# Mutating a minibinder against a Corynebacterium DUF2188 domain-containing protein

Target sequence: MSDNGNQYSYTDPMTGDKVIVAGEEQHHDKFAVLYRGDAEDAWKFSGAHQQKRTAELSIEHLSAQREDDEFTIVDLAPEPAAE

Starting binder: MSKAEMTRLMRRTLMGLAKRGDEDKVIETFRIFSKIGKDSPELINSLYRIAEEALNLIDRLRAQ

The two are predicted to dock like this:
Amino acid sequence: MSDNGNQYSYTDPMTGDKVIVAGEEQHHDKFAVLYRGDAEDAWKFSGAHQQKRTAELSIEHLSAQREDDEFTIVDLAPEPAAE
Amino acid sequence: MSKAEMTRLMRRTLMGLAKRGDEDKVIETFRIFSKIGKDSPELINSLYRIAEEALNLIDRLRAQ
Repeated sequence: MSDNGNQYSYTDPMTGDKVIVAGEEQHHDKFAVLYRGDAEDAWKFSGAHQQKRTAELSIEHLSAQREDDEFTIVDLAPEPAAE
Repeated sequence: MSKAEMTRLMRRTLMGLAKRGDEDKVIETFRIFSKIGKDSPELINSLYRIAEEALNLIDRLRAQ
């Protein structure tokens, strides 16, 4: 019942800002797929994955449908639960 | 074929390949399923989770 205890963060590769995302309790995700439509935009969160291989497969799928978007993978770090 | 039937097929197929340790086939088969289900976010999300289960099993078999 403590799914709110699984928050993750990543560093936006363009801006350097720390971004907090909600995690699913049972998954322990380690990688985020990010996307953007312009090289000068900050990155947007697409999804989280347990393995880099799955994140790579996700990019293959997404890029086939969204040819103008750029995609990348960043590490997710666990964040302390709200205490 | 319903989305539930497709999900069961994807799981049976990918996990069957993973139990044999065939990572290349798991990845190849994932790509096939992703093309079949490309227009259904529900199926694609299920596919990602099933593929992670399959690859985790392969990693465990290799670590034994």

All structures and outcomes here are computed predictions, not measurements, and real binding may differ.

## Step 1: E52T

Q: Binder E52, in helix 3, touches target H49, Q50 and T54 and hydrogen-bonds to the Q50 backbone, but lies near the like-charged target D29. How does a neutral threonine fare?

A: It ranks worse, so the starting binder remains the working design. The variant cannot be placed reliably on the target. The glutamate's contacts may be worth more than any repulsion costs.

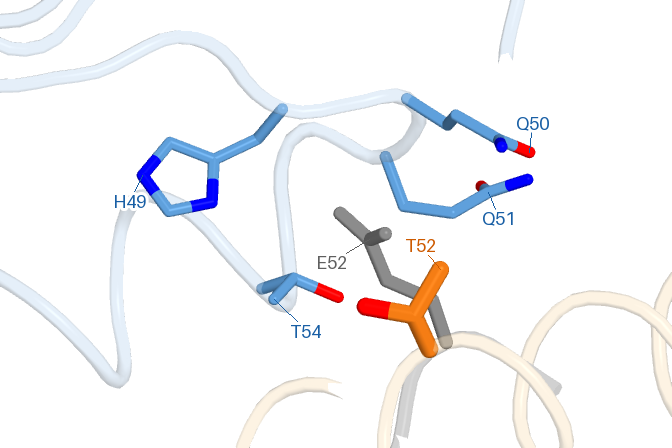
Binder E52T, with the old side chain gray, the new one orange, and target H49, Q50, Q51 and T54 blue. In every panel, a dashed line is a polar contact in that particular model; the text follows the consensus of the predictions, so the two can differ.

## Step 2: I27Y+D39E

Q: Binder I27, in helix 2, rests against target L57, while binder loop residue D39 only grazes target Q65. What do larger side chains do here?

A: The pair is predicted to be harmless but brings no gain, and is not kept. Y27 still meets target L57, E39 finds no lasting partner, and binder R31 settles against target E60. The added bulk apparently contributes little.

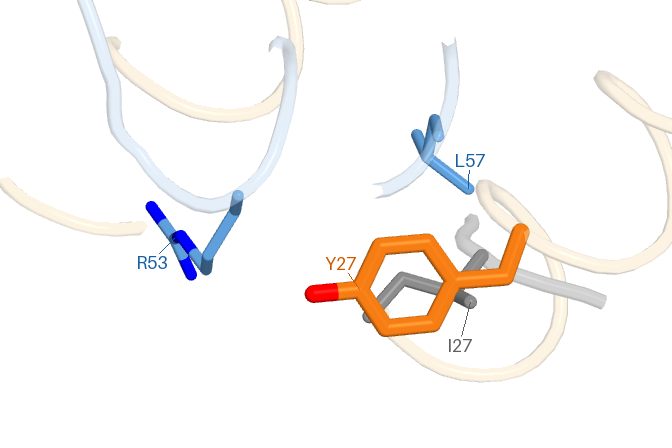
Binder I27Y beside target R53 and L57.

## Step 3: L55F

Q: Binder L55, in helix 3, leans on target R53. What happens when it becomes aromatic?

A: The variant ranks far better and becomes the working design. F55 reaches target Q51 and L57 as well as R53. Elsewhere, binder R31, S34 and Y48 gain packing with target E60, H61 and T54, respectively. The broad ring probably covers the leucine and the nonpolar stems of its polar neighbors more fully.

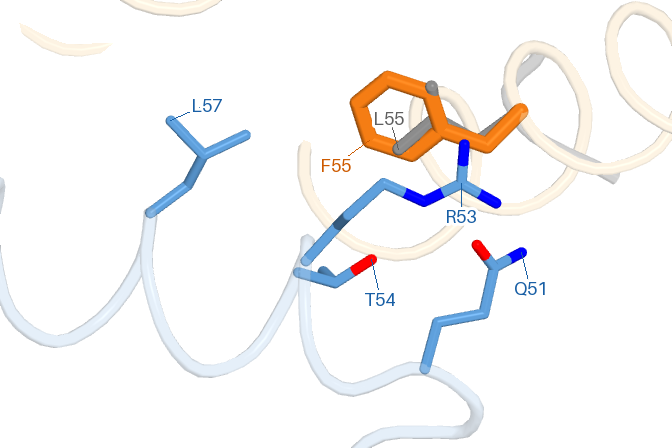
Binder L55F among target Q51, R53, T54 and L57.

## Step 4: K38L+E52H

Q: Binder loop residue K38 makes a backbone hydrogen bond to target Q65. Binder E52 hydrogen-bonds with target Q50 and Q51 and touches T54. What follows from replacing both charged residues?

A: The pair is computed to be strongly unfavorable and is dropped. L38 loses hold of the target, H52 engages only target Q50, and binder R31 loses its packing with target E60. Losing the carboxylate is a plausible cause, though the mutations' effects cannot be separated.

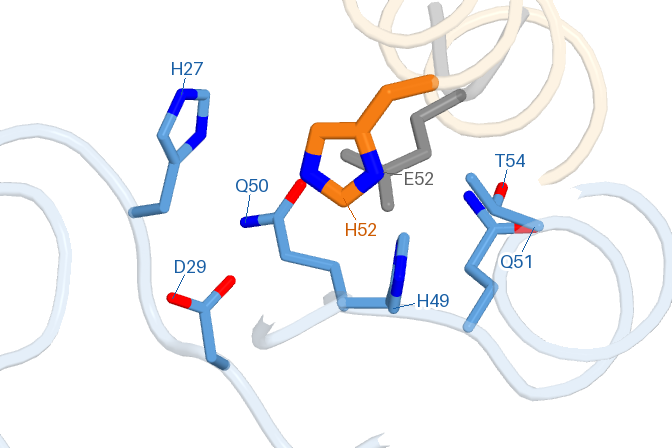
Binder E52H with target H27, D29, H49, Q50, Q51 and T54.

## Step 5: E23F+F55V

Q: Binder E23, in helix 2, forms a salt bridge with target R53, and binder F55 covers target Q51, R53 and L57. How do phenylalanine at 23 and valine at 55 compare?

A: They rank far worse, and the working design stands. No dependable binding arrangement emerges. Removing both a charge partner and a covering ring from target R53 may be responsible, but this step cannot divide the blame.

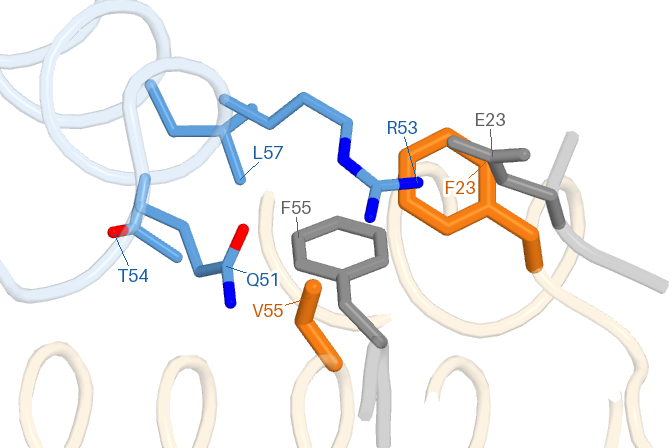
Binder E23F+F55V near target Q51, R53, T54 and L57.

## Step 6: S34T+Y48F

Q: Binder S34, in helix 2, touches target H61. Binder Y48, in helix 3, lies against target H49, T54 and S58 and hydrogen-bonds to S58. What if the serine gains a methyl group and the tyrosine loses its hydroxyl?

A: The ranking is about the same, and neither mutation is carried forward. T34 still touches target H61. F48 loses the hydrogen bond but keeps the ring's contacts and adds H61, while binder E52 loses its backbone bond to target Q51. The ring at 48 seems to matter more than its hydroxyl.

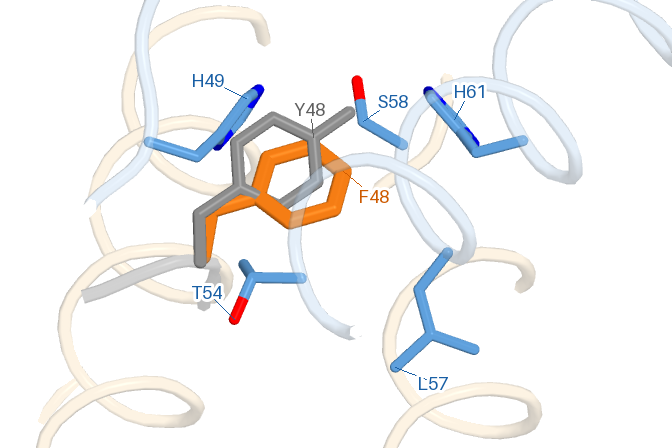
Binder Y48F with target H49, T54, L57, S58 and H61.

## Step 7: F55V

Q: Binder F55 spans target Q51, R53 and L57. What does valine do here when binder E23 is left in place?

A: It is expected to hurt greatly, so F55 stays. V55 reaches only target Q51, and binder Y48 parts from target T54. New contacts from binder E52 to target Q51 and T54 do not compensate. Valine is hydrophobic but probably too short for this patch.

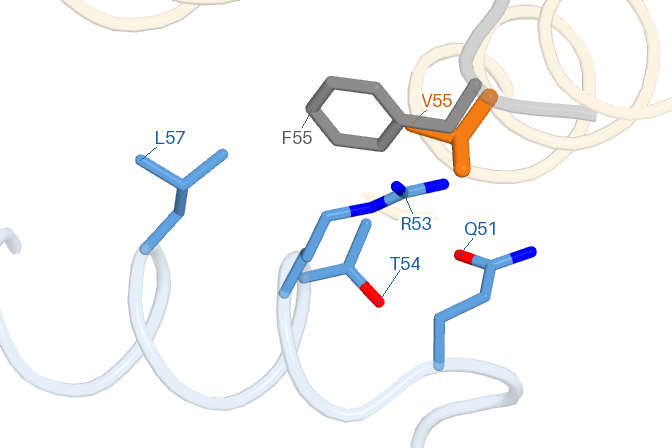
Binder F55V facing target Q51, R53, T54 and L57.

## Step 8: F55E

Q: The target patch under binder F55 includes the positive R53 alongside Q51 and L57. How does a negative glutamate fare there?

A: It is predicted to be very harmful and is rejected. The binder's placement becomes uncertain, leaving no contacts to interpret. Together with leucine and valine, this suggests that the position needs a broad nonpolar surface more than an opposite charge.

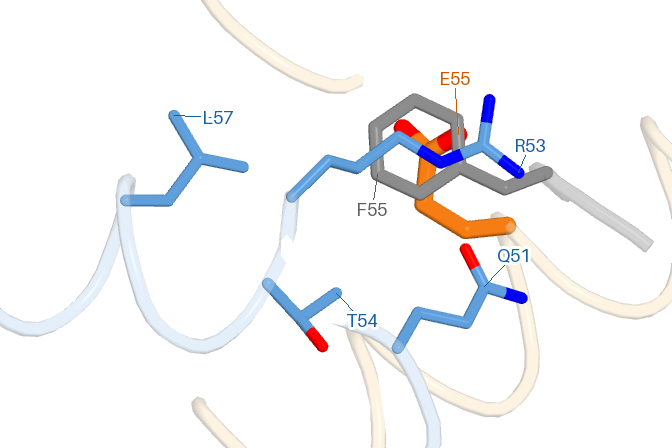
Binder F55E beside target Q51, R53, T54 and L57.

## Step 9: E52L

Q: Binder E52 rests against target Q50 and T54, hydrogen-bonds with Q50 and Q51, and sits near D29. What does a hydrophobic leucine bring?

A: The variant ranks far worse and is set aside. As with threonine, the prediction settles on no trustworthy complex. Leucine's side chain cannot form hydrogen bonds, so it would likely leave polar groups on the target loop without partners.

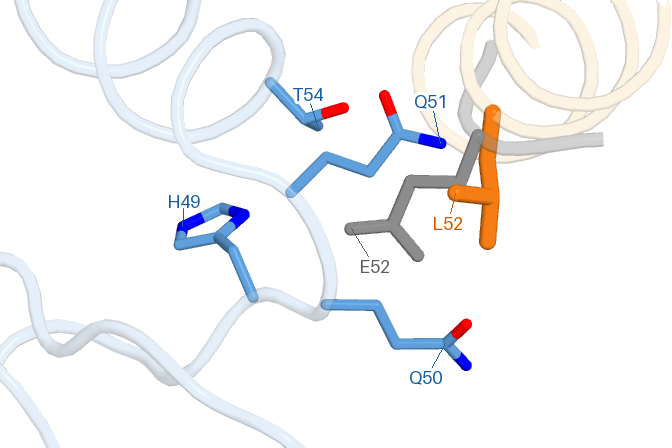
Binder E52L near target H49, Q50, Q51 and T54.

## Step 10: F30I+I44M

Q: Binder F30, in helix 2, contacts target L57, and binder I44, in helix 3, contacts target H61. What comes of reshaping both while keeping them nonpolar?

A: The pair is expected to help, and both mutations join the working design. I30 and M44 keep the same partners. Binder E52 gains hydrogen bonds to target T54 and the Q51 backbone, while binder K38 and Y48 lose theirs to target Q65 and S58. The helices may seat more comfortably, but neither mutation can be credited alone.

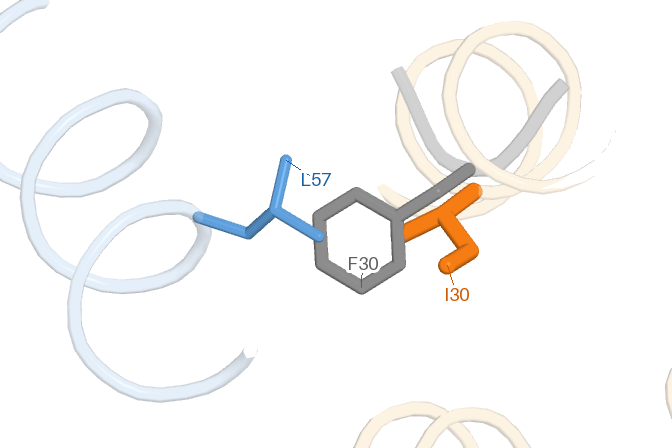
Binder F30I next to target L57.

## Step 11: I30H

Q: Binder I30 now sits against target L57. How does a histidine ring compare?

A: Histidine is computed to be unfavorable, so I30 is retained. H30 still touches target L57, but binder E52 loses its packing with target Q51 and its bond to that residue's backbone. A polar ring is probably a poorer neighbor for leucine than a hydrocarbon side chain.

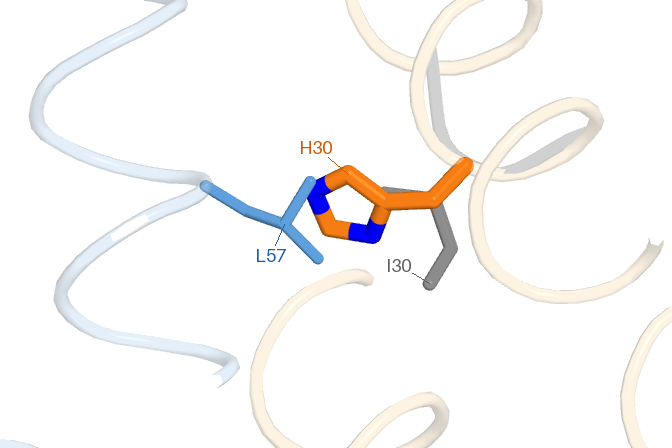
Binder I30H next to target L57.

## Step 12: E52K

Q: Binder E52 now hydrogen-bonds to target T54 and the backbones of Q50 and Q51, still close to the negative D29. What does reversing its charge do?

A: Lysine ranks far worse and is not kept. K52 touches target Q50 and Q51 and keeps a bond through its own backbone, but the side-chain hydrogen bonds vanish and no salt bridge to D29 forms. Binder S34, Y48 and R49 lose contacts, though E23 and K38 gain some. The target loop likely needs a hydrogen-bond acceptor, and lysine's side chain only donates.

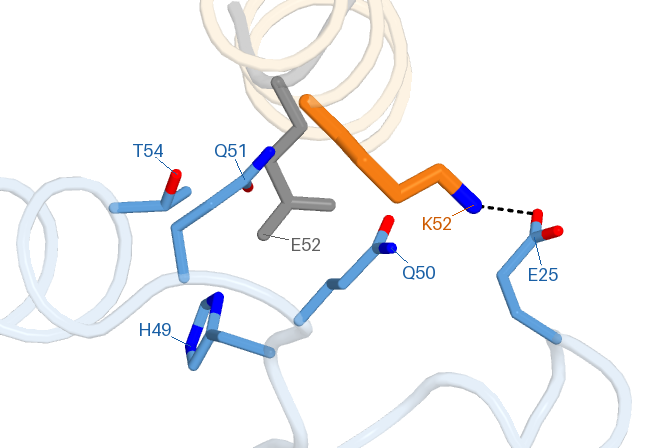
Binder E52K with target E25, H49, Q50, Q51 and T54.

## Step 13: E52D

Q: Binder E52 engages target Q50, Q51 and T54. What if its charge stays but its side chain is one carbon shorter?

A: Aspartate is predicted to be helpful and enters the working design. D52 keeps the hydrogen bonds to target T54 and the Q50 and Q51 backbones, and remains near D29. Binder F55 gains contact with target Q51, while binder N56 and D59 gain hydrogen bonds to target Q50 and Q51, respectively. The shorter acid may draw helix 3 closer to the loop, with less flexibility to give up.

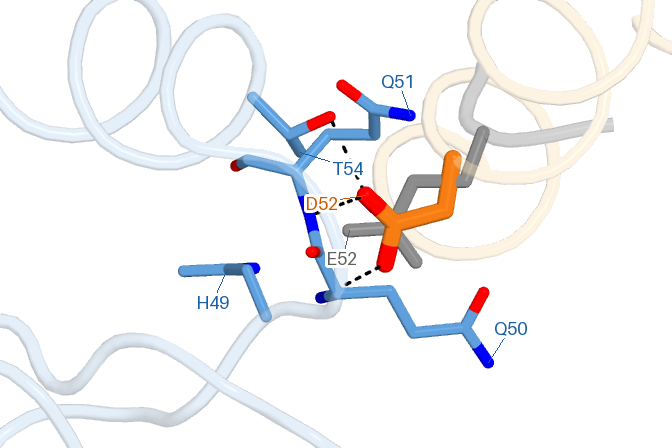
Binder E52D among target H49, Q50, Q51 and T54.

## Step 14: R62W

Q: Binder R62, near the end of helix 3, lies close to another positive residue, target R53. What does an uncharged tryptophan change?

A: The mutation is computed to be neutral, and R62 stays. W62 makes no consistent contact with the target. Any repulsion between the arginines is probably weak at this edge of the interface.

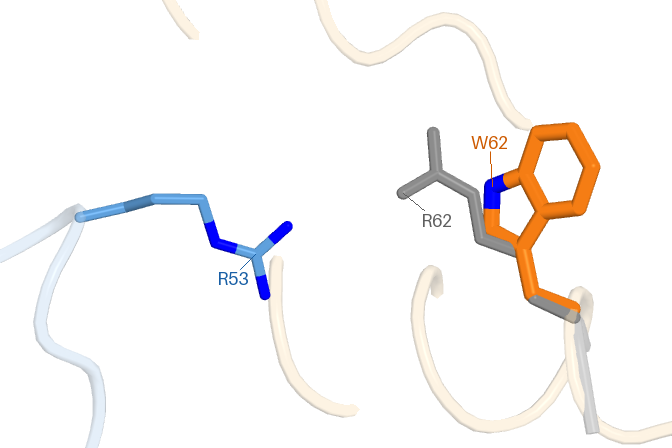
Binder R62W and target R53.

## Step 15: Y48R+F55V

Q: Binder Y48 lies against target H49, T54 and S58, and binder F55 against target Q51, R53 and L57. What happens when both rings are replaced?

A: The pair ranks worse and is discarded. R48 forms a salt bridge with target E24, bonds to the A48 backbone and touches H49. V55 meets target Q51, R53 and T54 but misses L57, which binder I27 and R31 now contact. Step 7 points to valine as the likely cost. R48 may soften the loss, but it is not tested alone and the working design has changed since then.

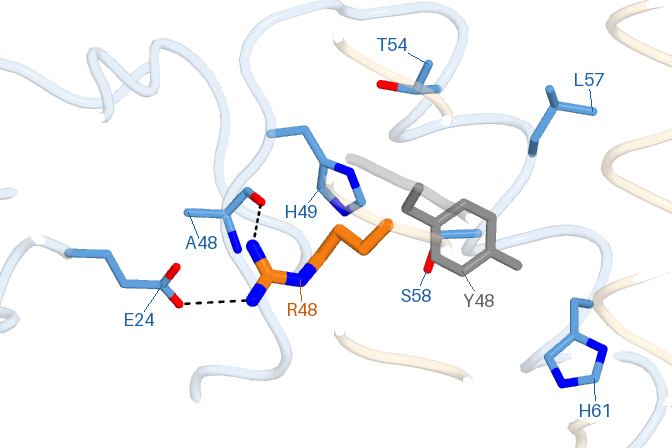
Binder Y48R with target E24, A48, H49, T54, L57, S58 and H61.

## Step 16: R62E

Q: Binder R62 carries the same charge as nearby target R53. How does an oppositely charged glutamate fare?

A: It ranks about the same and is not adopted. E62 forms no salt bridge or other persistent contact with the target. As with tryptophan, the position seems too peripheral to matter much.

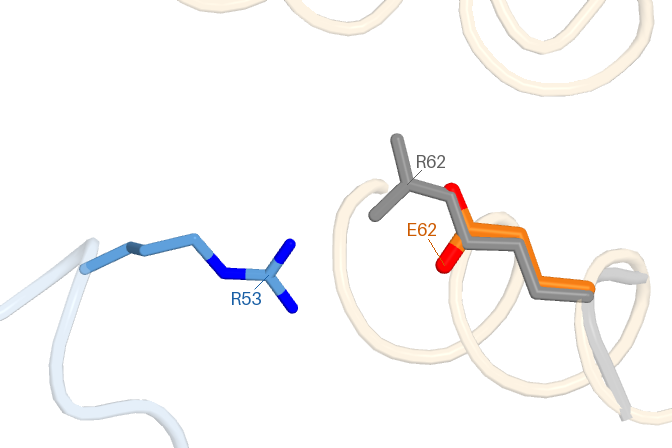
Binder R62E and target R53.

## The design with F30I+I44M+E52D+L55F

The best design is the working design from step 13. It ranks far better than the start, and its interface is predicted with confidence.

Final binder: MSKAEMTRLMRRTLMGLAKRGDEDKVIETIRIFSKIGKDSPELMNSLYRIADEAFNLIDRLRAQ

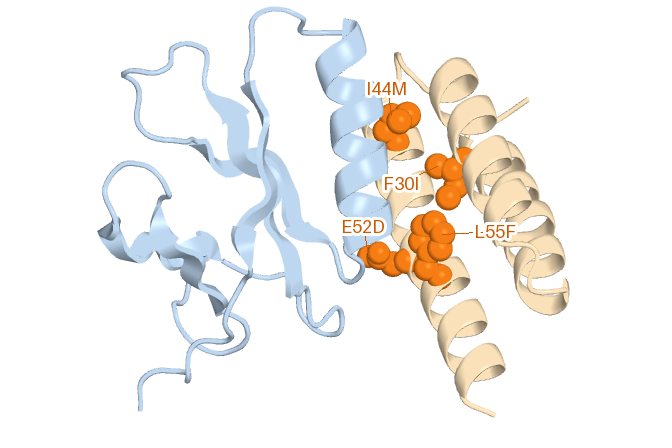
The whole final complex, with the target pale blue, the binder pale orange and side chains that differ from the start as orange spheres.

## What this target wants from a binder

The predictions point most clearly to binder positions 55 and 52. At 55 they favor a broad nonpolar ring, phenylalanine, across target Q51, R53 and L57. At 52 they favor a carboxylate, preferably aspartate, accepting hydrogen bonds from target T54 and the Q50 and Q51 backbones despite the nearby D29.

Nonpolar side chains at binder 30 and 44 suit target L57 and H61, with isoleucine and methionine favored as a pair. Tyrosine or phenylalanine appears acceptable at binder 48. The best design also has salt bridges from binder E23 and D59 to target R53, binder R31 to target E60, and binder R49 to target E24 and D29, though no step isolates their value.

The predictions argue against valine or glutamate at binder 55, neutral or positive replacements for the acid at 52, and histidine at 30. The changes tried at binder 27, 34, 39 and 62 offer no evident gain. Matching a nearby target charge is not expected to pay when it sacrifices close packing or well-placed hydrogen bonds.